Fitting a nanobody to a bacterial acylphosphatase

The chemical problem at this site on bacterial acylphosphatase was that greasy and polar groups lay side by side. Two helices mixed aromatic rings and a methionine with charged side chains, while the neighboring loops offered exposed backbone alongside a leucine and a valine. A binder had to cover the nonpolar parts while compensating any polar groups it cut off from water.

The target sequence was: MCRLIAIVRGRVQGVGYRMFVLEHAQRLGLTGYVRNLPDGEVEVVAEGREEALQSLLTYLHRGPLGAIVREVETYWSEPTGAFDRFFIAR

The starting nanobody (a VHH of 116 residues) was: QLQLVESGGGLVQAGGSLRLSCTASGSTFEMGWFRQGPGKEREFVAVIFVGSGATYYVDSVKGRFTISRDNAKNTLYLQMNSLKSEDTAVYYCAAYGPDGEPIDYWGKGTRVTVSS

A model of the two together, with the target as the first chain:
């Protein structure tokens, strides 16, 4: 069990990025959240099996069909256990 | 291999309407429409997520275009209303393939010409 924090930069708001992340994270059995940041970035916090988190990270670099992902900044840490589902946050 | 076949393009007067269709040969995670106008790069138009049904649009088409999908027919639609000359382009159906395949699939395109 691991924790991933990702900051996604590019044309990533208003293109379905948060829904893209939600759909993949739920299918991968991950918990956590995704949200838009005020500066145009997207924050993803996910917890689960390392293999599933690595798969999510691959999807984060790609994004949905309408996105242009320029950078994915990542941080790995111990899981908090704070989440029981994956959701879109404010 | 996933195949995408578009139809419904044509010549239309400004203010008019067209409906584009795209039939997919297999399962998709998301489907969308892109367009390429004369001398321009291909641009995002709209996307729909197959599971949730959530939709997203580029700002220039919000309120005028509607993306939808018929799951039984595996067919994607783009209803284009209040068409403008700026909407003249080749419209491409695109899909993100089955889970575990990180490959985009693209149709050959259908031409839409909006005349004044």
């Amino acid at each position: 069990m691991c924790r991933l924090i990702a900051i996604v930069r590019g044309r990533v708001q208003g293109v379905g990025y948060r829904m893209f992340v939600l759909e993949h994270a739920q299918r991968l059995g991950l918990t956590g959240y995704v949200r838009n940041l005020p500066d145009g970035e997207v924050e993803v916090v996910a917890e689960g099996r390392e293999e599933a988190l690595q798969s999510l990270l691959t999807y984060l670099h790609r994004g949905p069909l309408g996105a242009i992902v320029r950078e994915v900044e990542t941080y790995w840490s111990e899981p908090t256990g704070a989440f029981d589902r994956f959701f879109i946050a404010r | 291999q996933l195949q995408l076949v578009e139809s419904g393009g044509g010549l239309v007067q400004a203010g008019g309407s067209l409906r584009l269709s795209c039939t997919a040969s297999g399962s998709t995670f998301e489907m969308g429409w892109f367009r390429q106008g004369p001398g321009k790069e291909r641009e995002f138009v709209a996307v729909i997520f197959v599971g949730s049904g959530a939709t997203y649009y580029v700002d220039s088409v919000k309120g005028r275009f509607t993306i939808s999908r018929d799951n039984a027919k595996n067919t994607l639609y783009l209803q284009m209303n209040s068409l403008k000359s700026e909407d003249t382009a080749v419209y491409y159906c695109a899909a993100y393939g089955p889970d575990g395949e990180p490959i985009d699939y693209w149709g050959k395109g259908t031409r839409v010409t909006v005349s004044s």

All structures and outcomes here were computed predictions, and none was checked by experiment. Numbering runs sequentially along each chain rather than by an antibody scheme, and every substitution was in the binder.

In the starting model, binder E30, F34, F44 and A94 gathered around the target's P64–G66 loop, and binder Y56 lay against target V15 and G16. Binder F29, F49, S52, A54 and D99 met the helix carrying target M19 to R27, while binder Y96 reached target R62 on the other helix. This design served as the first lead.

1. After Y96Q, the binder was predicted to show a large gain in affinity over the starting design. The tyrosine, in CDR3, had rested against target R62. Glutamine instead hydrogen-bonded to the backbone of target G63 and lay against target L65, which also picked up contacts from binder V47 and D104. A slimmer side chain with an amide tip probably suited the exposed loop backbone better than a ring. This became the current lead.

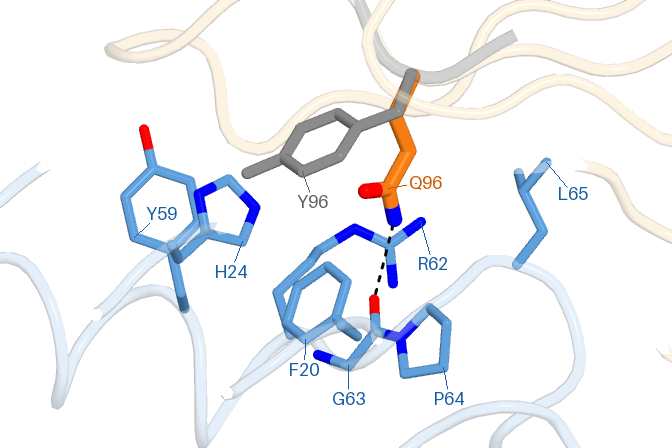
Y96Q near target R62, G63 and L65, with the old side chain in gray, the new one in orange and target residues in blue. Each close-up shows one of several predicted models, with close polar atoms joined by dashes; a bond that most other predictions lack is treated as absent in the text.

2. The combination E30Y, A94V, G100E and D104T was likely a major setback, and the current lead stayed. Binder E30, A94 and D104 had all touched target L65, with E30 also bonding to its backbone and D104 forming a salt bridge to target R62. The backbone of binder G100 had bonded to target Y59. The variant could not be placed reliably on the target, so crowding around the leucine was only a guess at the cause.

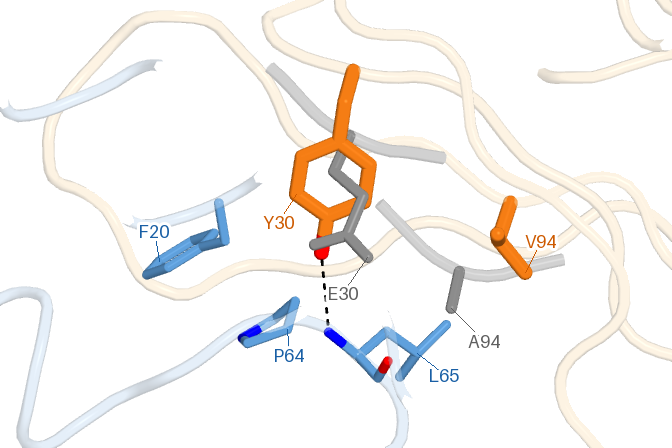
E30Y and A94V with target F20, P64 and L65.

3. Together, F49M, S52D, A94I and Q96R were expected to weaken the complex greatly, and were discarded. In the current lead, binder F49 covered target G16, M19, F20 and E23, binder S52 bonded to target E23, and binder A94 and Q96 flanked target L65. No trustworthy arrangement emerged for the variant. Aspartate near target E23 and arginine near target R62 both risked repulsion, though neither could be singled out.

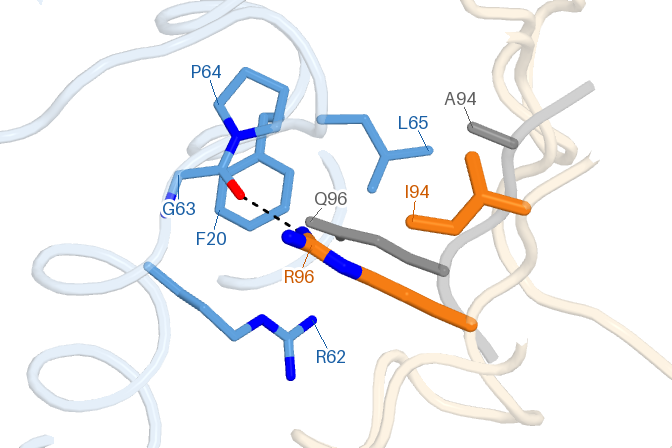
Q96R and A94I with target R62, G63 and L65.

4. After F29Y, G51S, A54S and I103G, the model indicated a loss in affinity relative to the current lead, which was kept. Binder F29, in CDR1, had spanned target F20, E23 and H24, whereas tyrosine retained only H24. Binder S54 traded alanine's contact with target M19 for a hydrogen bond to target E23, and positions 51 and 103 made no consistent contact. The whole binder shifted, and its E30 lost the bond to the target L65 backbone, which may have outweighed the new bond.

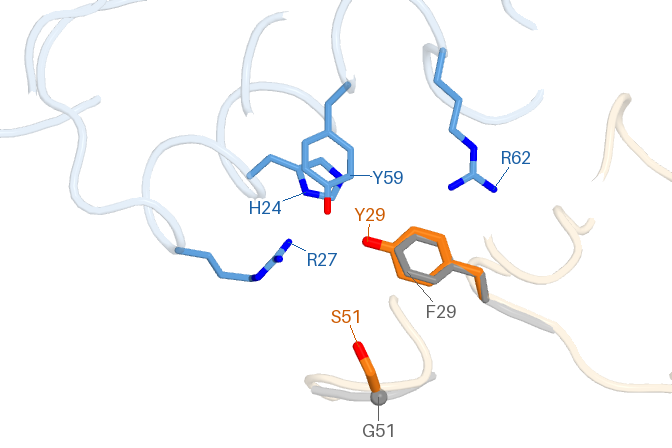
F29Y and G51S with target H24, R27, Y59 and R62, the old binder overlaid on the new pose.

5. The set G51S, D99G, G100L and D104R was likely an improvement, and became the current lead. Binder L100 added side-chain contact with target S55 and Y59 while keeping the backbone bond to Y59. Binder R104 gave up aspartate's salt bridge to target R62 but bonded to the backbone of target R62, G63 and P64, a good chemical match for arginine's hydrogen-bond donors. Binder G99 exchanged a salt bridge with target R27 for a backbone bond to target Y59, and position 51 stayed marginal. Taken together, the new contacts apparently outweighed the lost ion pairs.

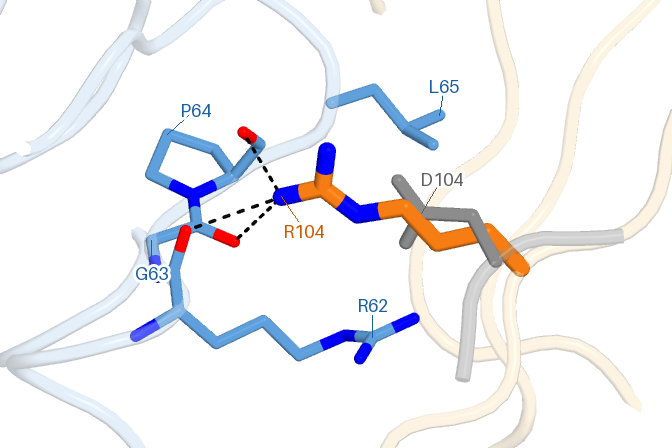
D104R beside target R62, G63, P64 and L65.

6. A94L, G99A, I103V and R104S were expected to weaken the complex severely, so the current lead stood. Binder S104 only grazed target R62 and L65, with none of arginine's backbone bonds. Binder L94 still met target L65, A99 still bonded to target Y59, and position 103 remained peripheral. Losing the arginine was the most visible explanation, although added bulk at 94 or 99 could also have mattered.

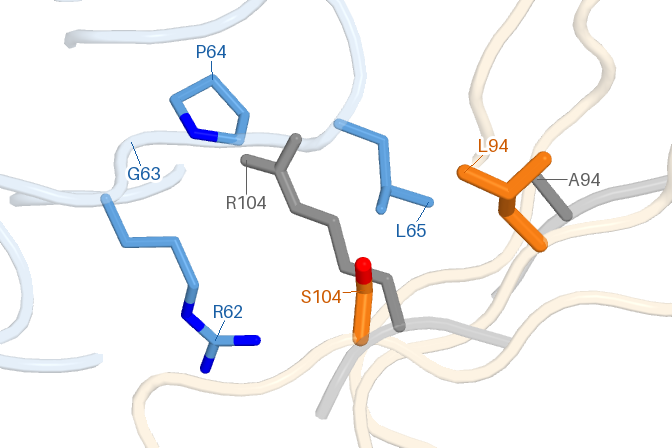
R104S and A94L beside the target's R62–L65 stretch.

7. After F29Y, F49Y, A54S and R104D, predicted affinity fell far below that of the current lead, and the set was dropped. Binder Y29 again held only target H24, Y49 lost target G16 and M19, and S54 left target M19 for E23. Binder D104 bonded to the backbone of target G66 in place of the R62–P64 stretch, while binder E30 lost its backbone bond. The damage seemed to be spread over both helix and loop.

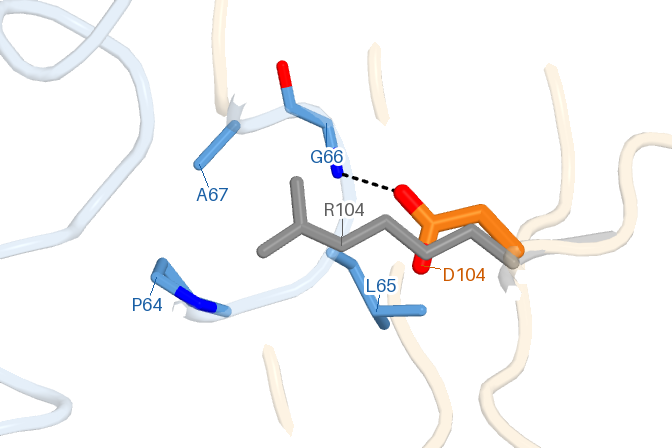
R104D with target P64, L65, G66 and A67, the old binder overlaid on the new pose.

8. F29N, Q96L, G99Y and R104S were likely a setback, and were not kept. Binder N29 merely brushed target H24, where phenylalanine had covered a broad patch. Binder L96 kept contact with target L65, but its side chain could not hydrogen-bond to target R62 or G63. Binder Y99 and S104 also lost their predecessors' hydrogen bonds. A new bond from binder S51 to target E23 evidently did not compensate.

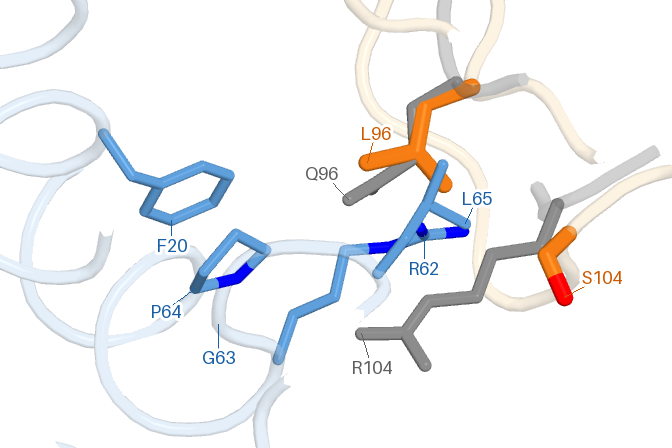
Q96L and R104S with target R62, G63, P64 and L65.

9. T55V, A95L and I103L were expected to strengthen the complex, and all were carried forward in the current lead. Binder V55 came just within reach of target M19, L95 stayed at the fringe of target L65, and L103 lost a faint contact with target R62. Binder Y56 gained target G14, while binder F44, V47 and F49 each shed some contact. These changes did not explain the result; better packing within the nanobody was one possibility.

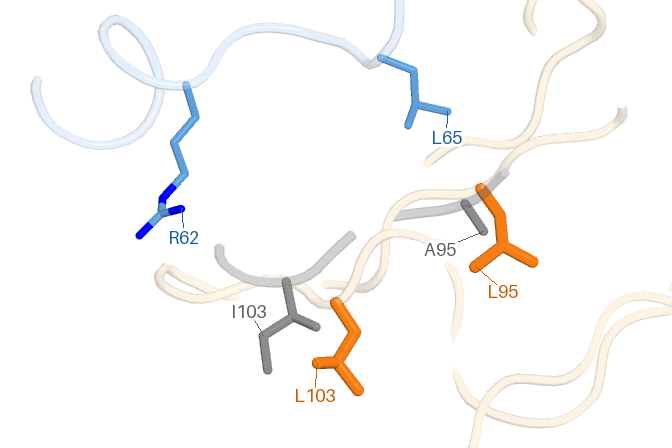
A95L and I103L with target R62 and L65.

10. After F29Y, Q96R and L100P, the binder showed a large modelled loss in affinity, leaving the current lead in place. Binder R96 lost the bond to target G63 and put a positive charge next to target R62. Proline at 100 retained target T58 and Y59 but lost target S55 and the backbone bond to target R62. Binder Y29 again narrowed to target H24. Any of these could have contributed.

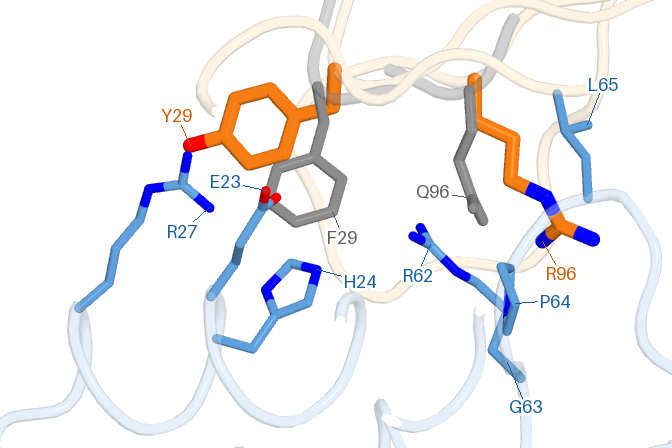
Q96R and F29Y with target E23, H24, R62 and G63.

11. G99I alone was likely a major setback, so glycine stayed. Isoleucine settled against target T58 and Y59, where glycine had only skimmed Y59, and some contacts appeared elsewhere. However, binder F29 lost target E23, A94 lost target L65, and L100 lost target S55. A branched side chain probably altered how CDR3 sat, buying local contact at the expense of the wider fit.

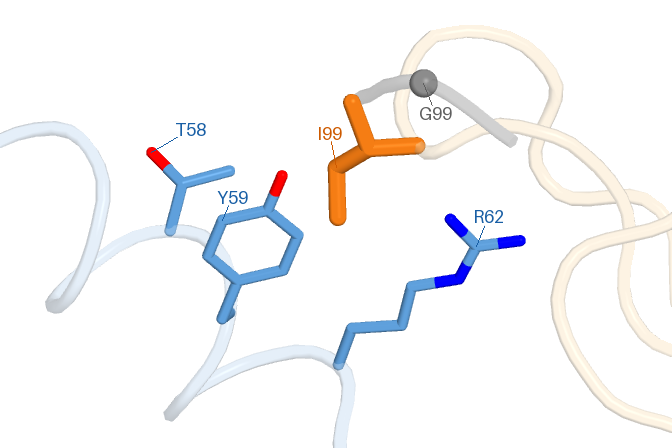
G99I with target T58, Y59 and R62, the old binder overlaid on the new pose.

12. S51G, L100D, E101D and P102D were expected to weaken the complex sharply, and were set aside. Binder D100 made backbone hydrogen bonds but lost leucine's cover of target S55, T58 and Y59. Binder D102 scarcely reached target R62, against which proline had rested, and positions 51 and 101 stayed marginal. Replacing nonpolar contact with a run of aspartates, which are costly to strip of water, plausibly accounted for the loss.

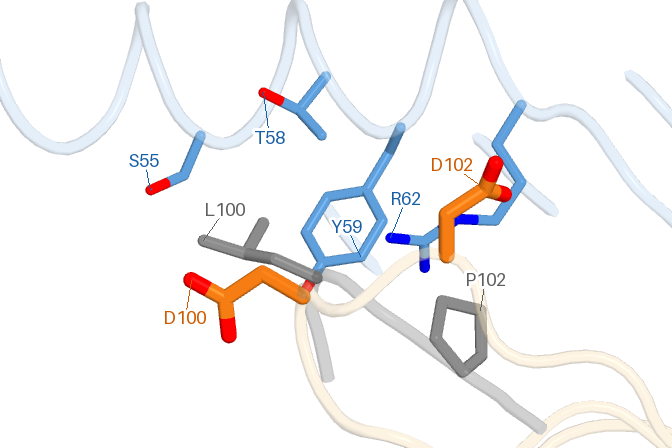
L100D and P102D with target S55, T58, Y59 and R62.

13. After F29D, V55L, L100Y and P102W, computed affinity was much lower than for the current lead, which was retained. Binder D29 left target F20, E23 and H24 for a salt bridge with target R62. Binder Y100 kept only target Y59, W102 lay against target H61 and R62, and L55 remained peripheral. Binder Q96 also lost its bond to target G63. New ion pairs and larger rings apparently could not replace the original fit.

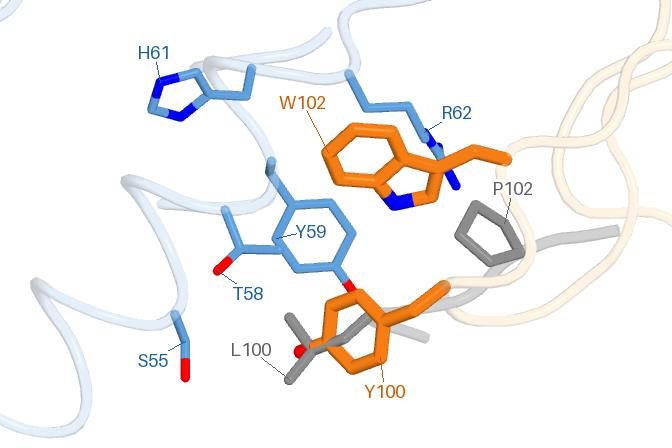
L100Y and P102W with target T58, Y59, H61 and R62.

14. F29L by itself was likely a serious setback, and phenylalanine was kept. Leucine lost target F20 and made only glancing contact with target E23 and H24. Smaller rearrangements elsewhere included binder P102 leaving target R62. Because this substitution came alone, it suggested that hydrophobicity was not enough at 29, and that the ring's reach and flat face mattered.

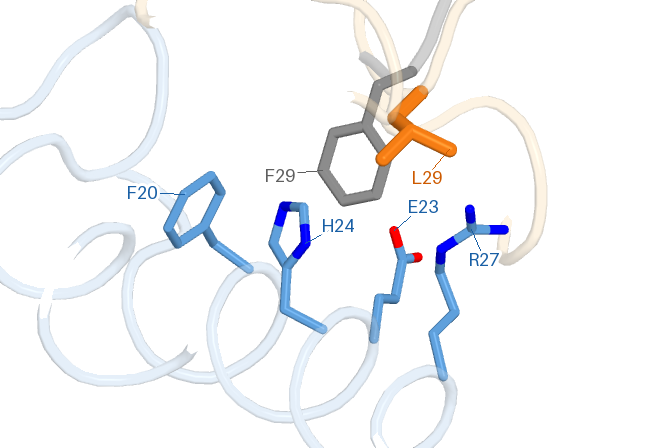
F29L with target F20, E23, H24 and R27.

15. V55T, L95A, L100G and R104D, all reversions to starting residues, were expected to weaken the complex greatly and were not adopted. Binder G100 had a backbone bond to target Y59 but no side chain to cover that helix. Binder D104 regained its salt bridge with target R62 but lost the bonds to the target R62 and G63 backbone. Positions 55 and 95 had little contact either way. The result agreed with steps 5 and 9 without separating their parts.

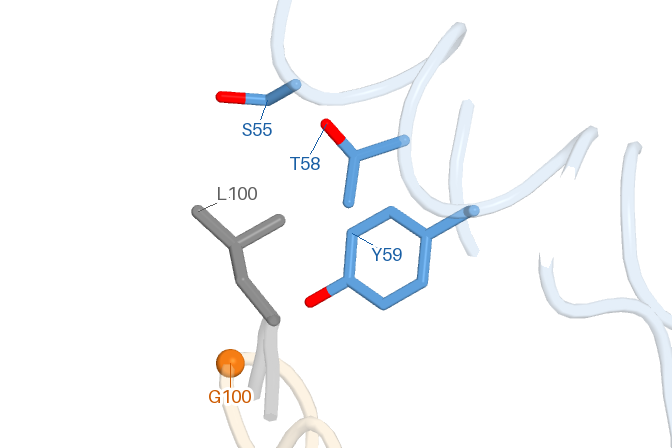
L100G with target S55, T58 and Y59.

16. After S52Y, the binder was predicted to show a large loss in affinity, so the current lead kept its serine. This CDR2 residue had hydrogen-bonded to target E23. Tyrosine instead leaned on target M19 and E23 and bonded to target Q26, while binder F49 lost its own contact with target E23. The short hydroxyl side chain seemed to fit the glutamate in a way the bulky one could not.

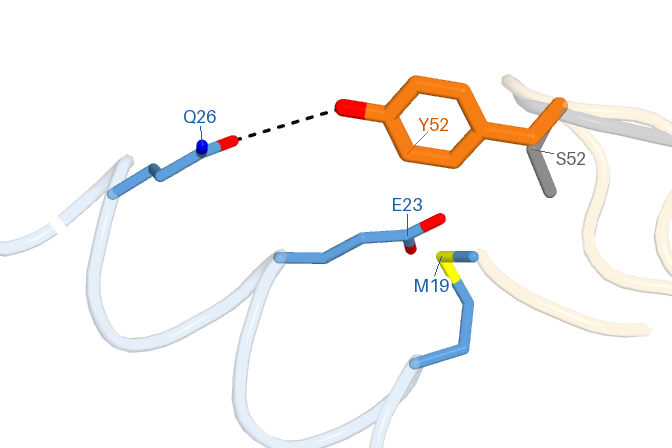
S52Y with target M19, E23 and Q26, the old binder overlaid on the new pose.

17. E30I, A94I and L100Y were likely a major setback, and the current lead was unchanged. The model gave no dependable placement, so the new contacts were unknown. Isoleucine's side chain could not reproduce a hydrogen bond from binder E30 to the target L65 backbone. The set also enlarged binder A94 beside that leucine and replaced binder L100 on the target's S55–Y59 patch, leaving the cause unresolved.

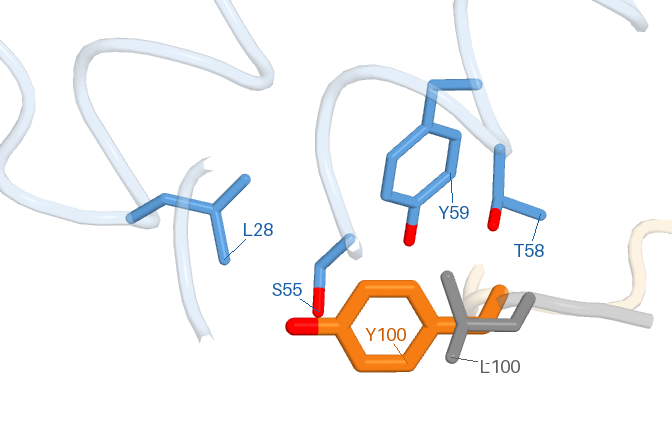
L100Y with target L28, S55, T58 and Y59.

18. F29Y, F49Y, A54S and Q96R were expected to weaken the complex drastically, and were dropped. The binding geometry was again too uncertain to read. In the current lead, binder F29 and F49 shared target F20 and E23, A54 sat at the edge of that helix, and Q96 bonded to target G63. Each substitution had already appeared in an unfavorable set, though never alone.

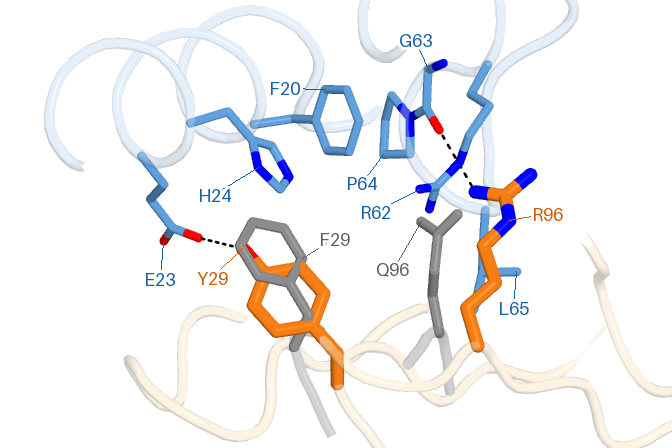
Q96R and F29Y with target F20, E23, H24, R62 and L65.

19. After F29Y, L95A, G99D and L100G, predicted affinity was far below that of the current lead. Binder Y29 contacted target H24 and R27 and hydrogen-bonded to the latter, but had left target F20 and E23. Binder G100 lost leucine's contact with target S55, T58 and Y59, while positions 95 and 99 stayed marginal. The new hydrogen bond probably could not repay thinner contact with both helices.

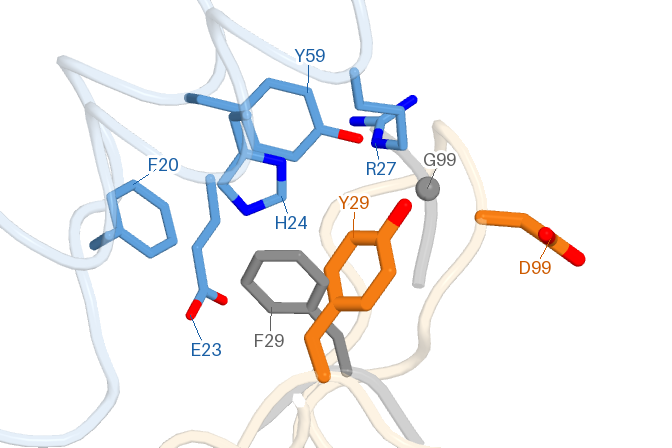
F29Y and G99D with target F20, E23, H24, R27 and Y59.

The best design overall was the one from step 9, carrying G51S, T55V, A95L, Y96Q, D99G, G100L, I103L and D104R. It was predicted to bind far better than the start, and its interface was modelled with confidence.

Its sequence was: QLQLVESGGGLVQAGGSLRLSCTASGSTFEMGWFRQGPGKEREFVAVIFVSSGAVYYVDSVKGRFTISRDNAKNTLYLQMNSLKSEDTAVYYCALQGPGLEPLRYWGKGTRVTVSS

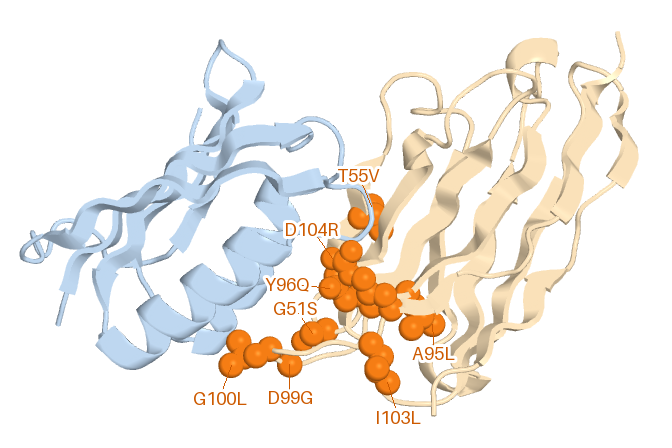
The whole final complex, with the target in pale blue, the binder in pale orange and side chains that differ from the start as orange spheres.

At the target's R62–G66 stretch, the predictions favored enclosing the leucine while hydrogen-bonding to the backbone around it. Binder F34 and a small A94 supplied nonpolar contact, and binder E30, Q96 and R104 supplied both contact and hydrogen bonds. Glutamine at 96 had direct support from a single substitution, whereas the case for E30, A94 and R104 rested on grouped changes.

On the target's M19–H24 helix, the predictions favored phenylalanine at binder 29 and serine at 52, each backed by a lone substitution, with binder F49 alongside. On the target's S55–R62 helix, they favored glycine at binder 99, followed by leucine at 100 and proline at 102, the latter two judged only in combinations. Binder F44 and Y56 covered the loop around target V15 but, like binder F34, were never varied.

The predictions argued against bulk at binder 52 or 99 and against leucine at 29. Less directly, they also disfavored tyrosine or small polar residues at 29, larger residues at 94, a positive charge at 96, and short side chains at 100 or 104. An added salt bridge or a bigger ring was no guarantee of better predicted binding; the favored binder kept its nonpolar cover of both helices and its hydrogen bonds to the loop backbone at the same time.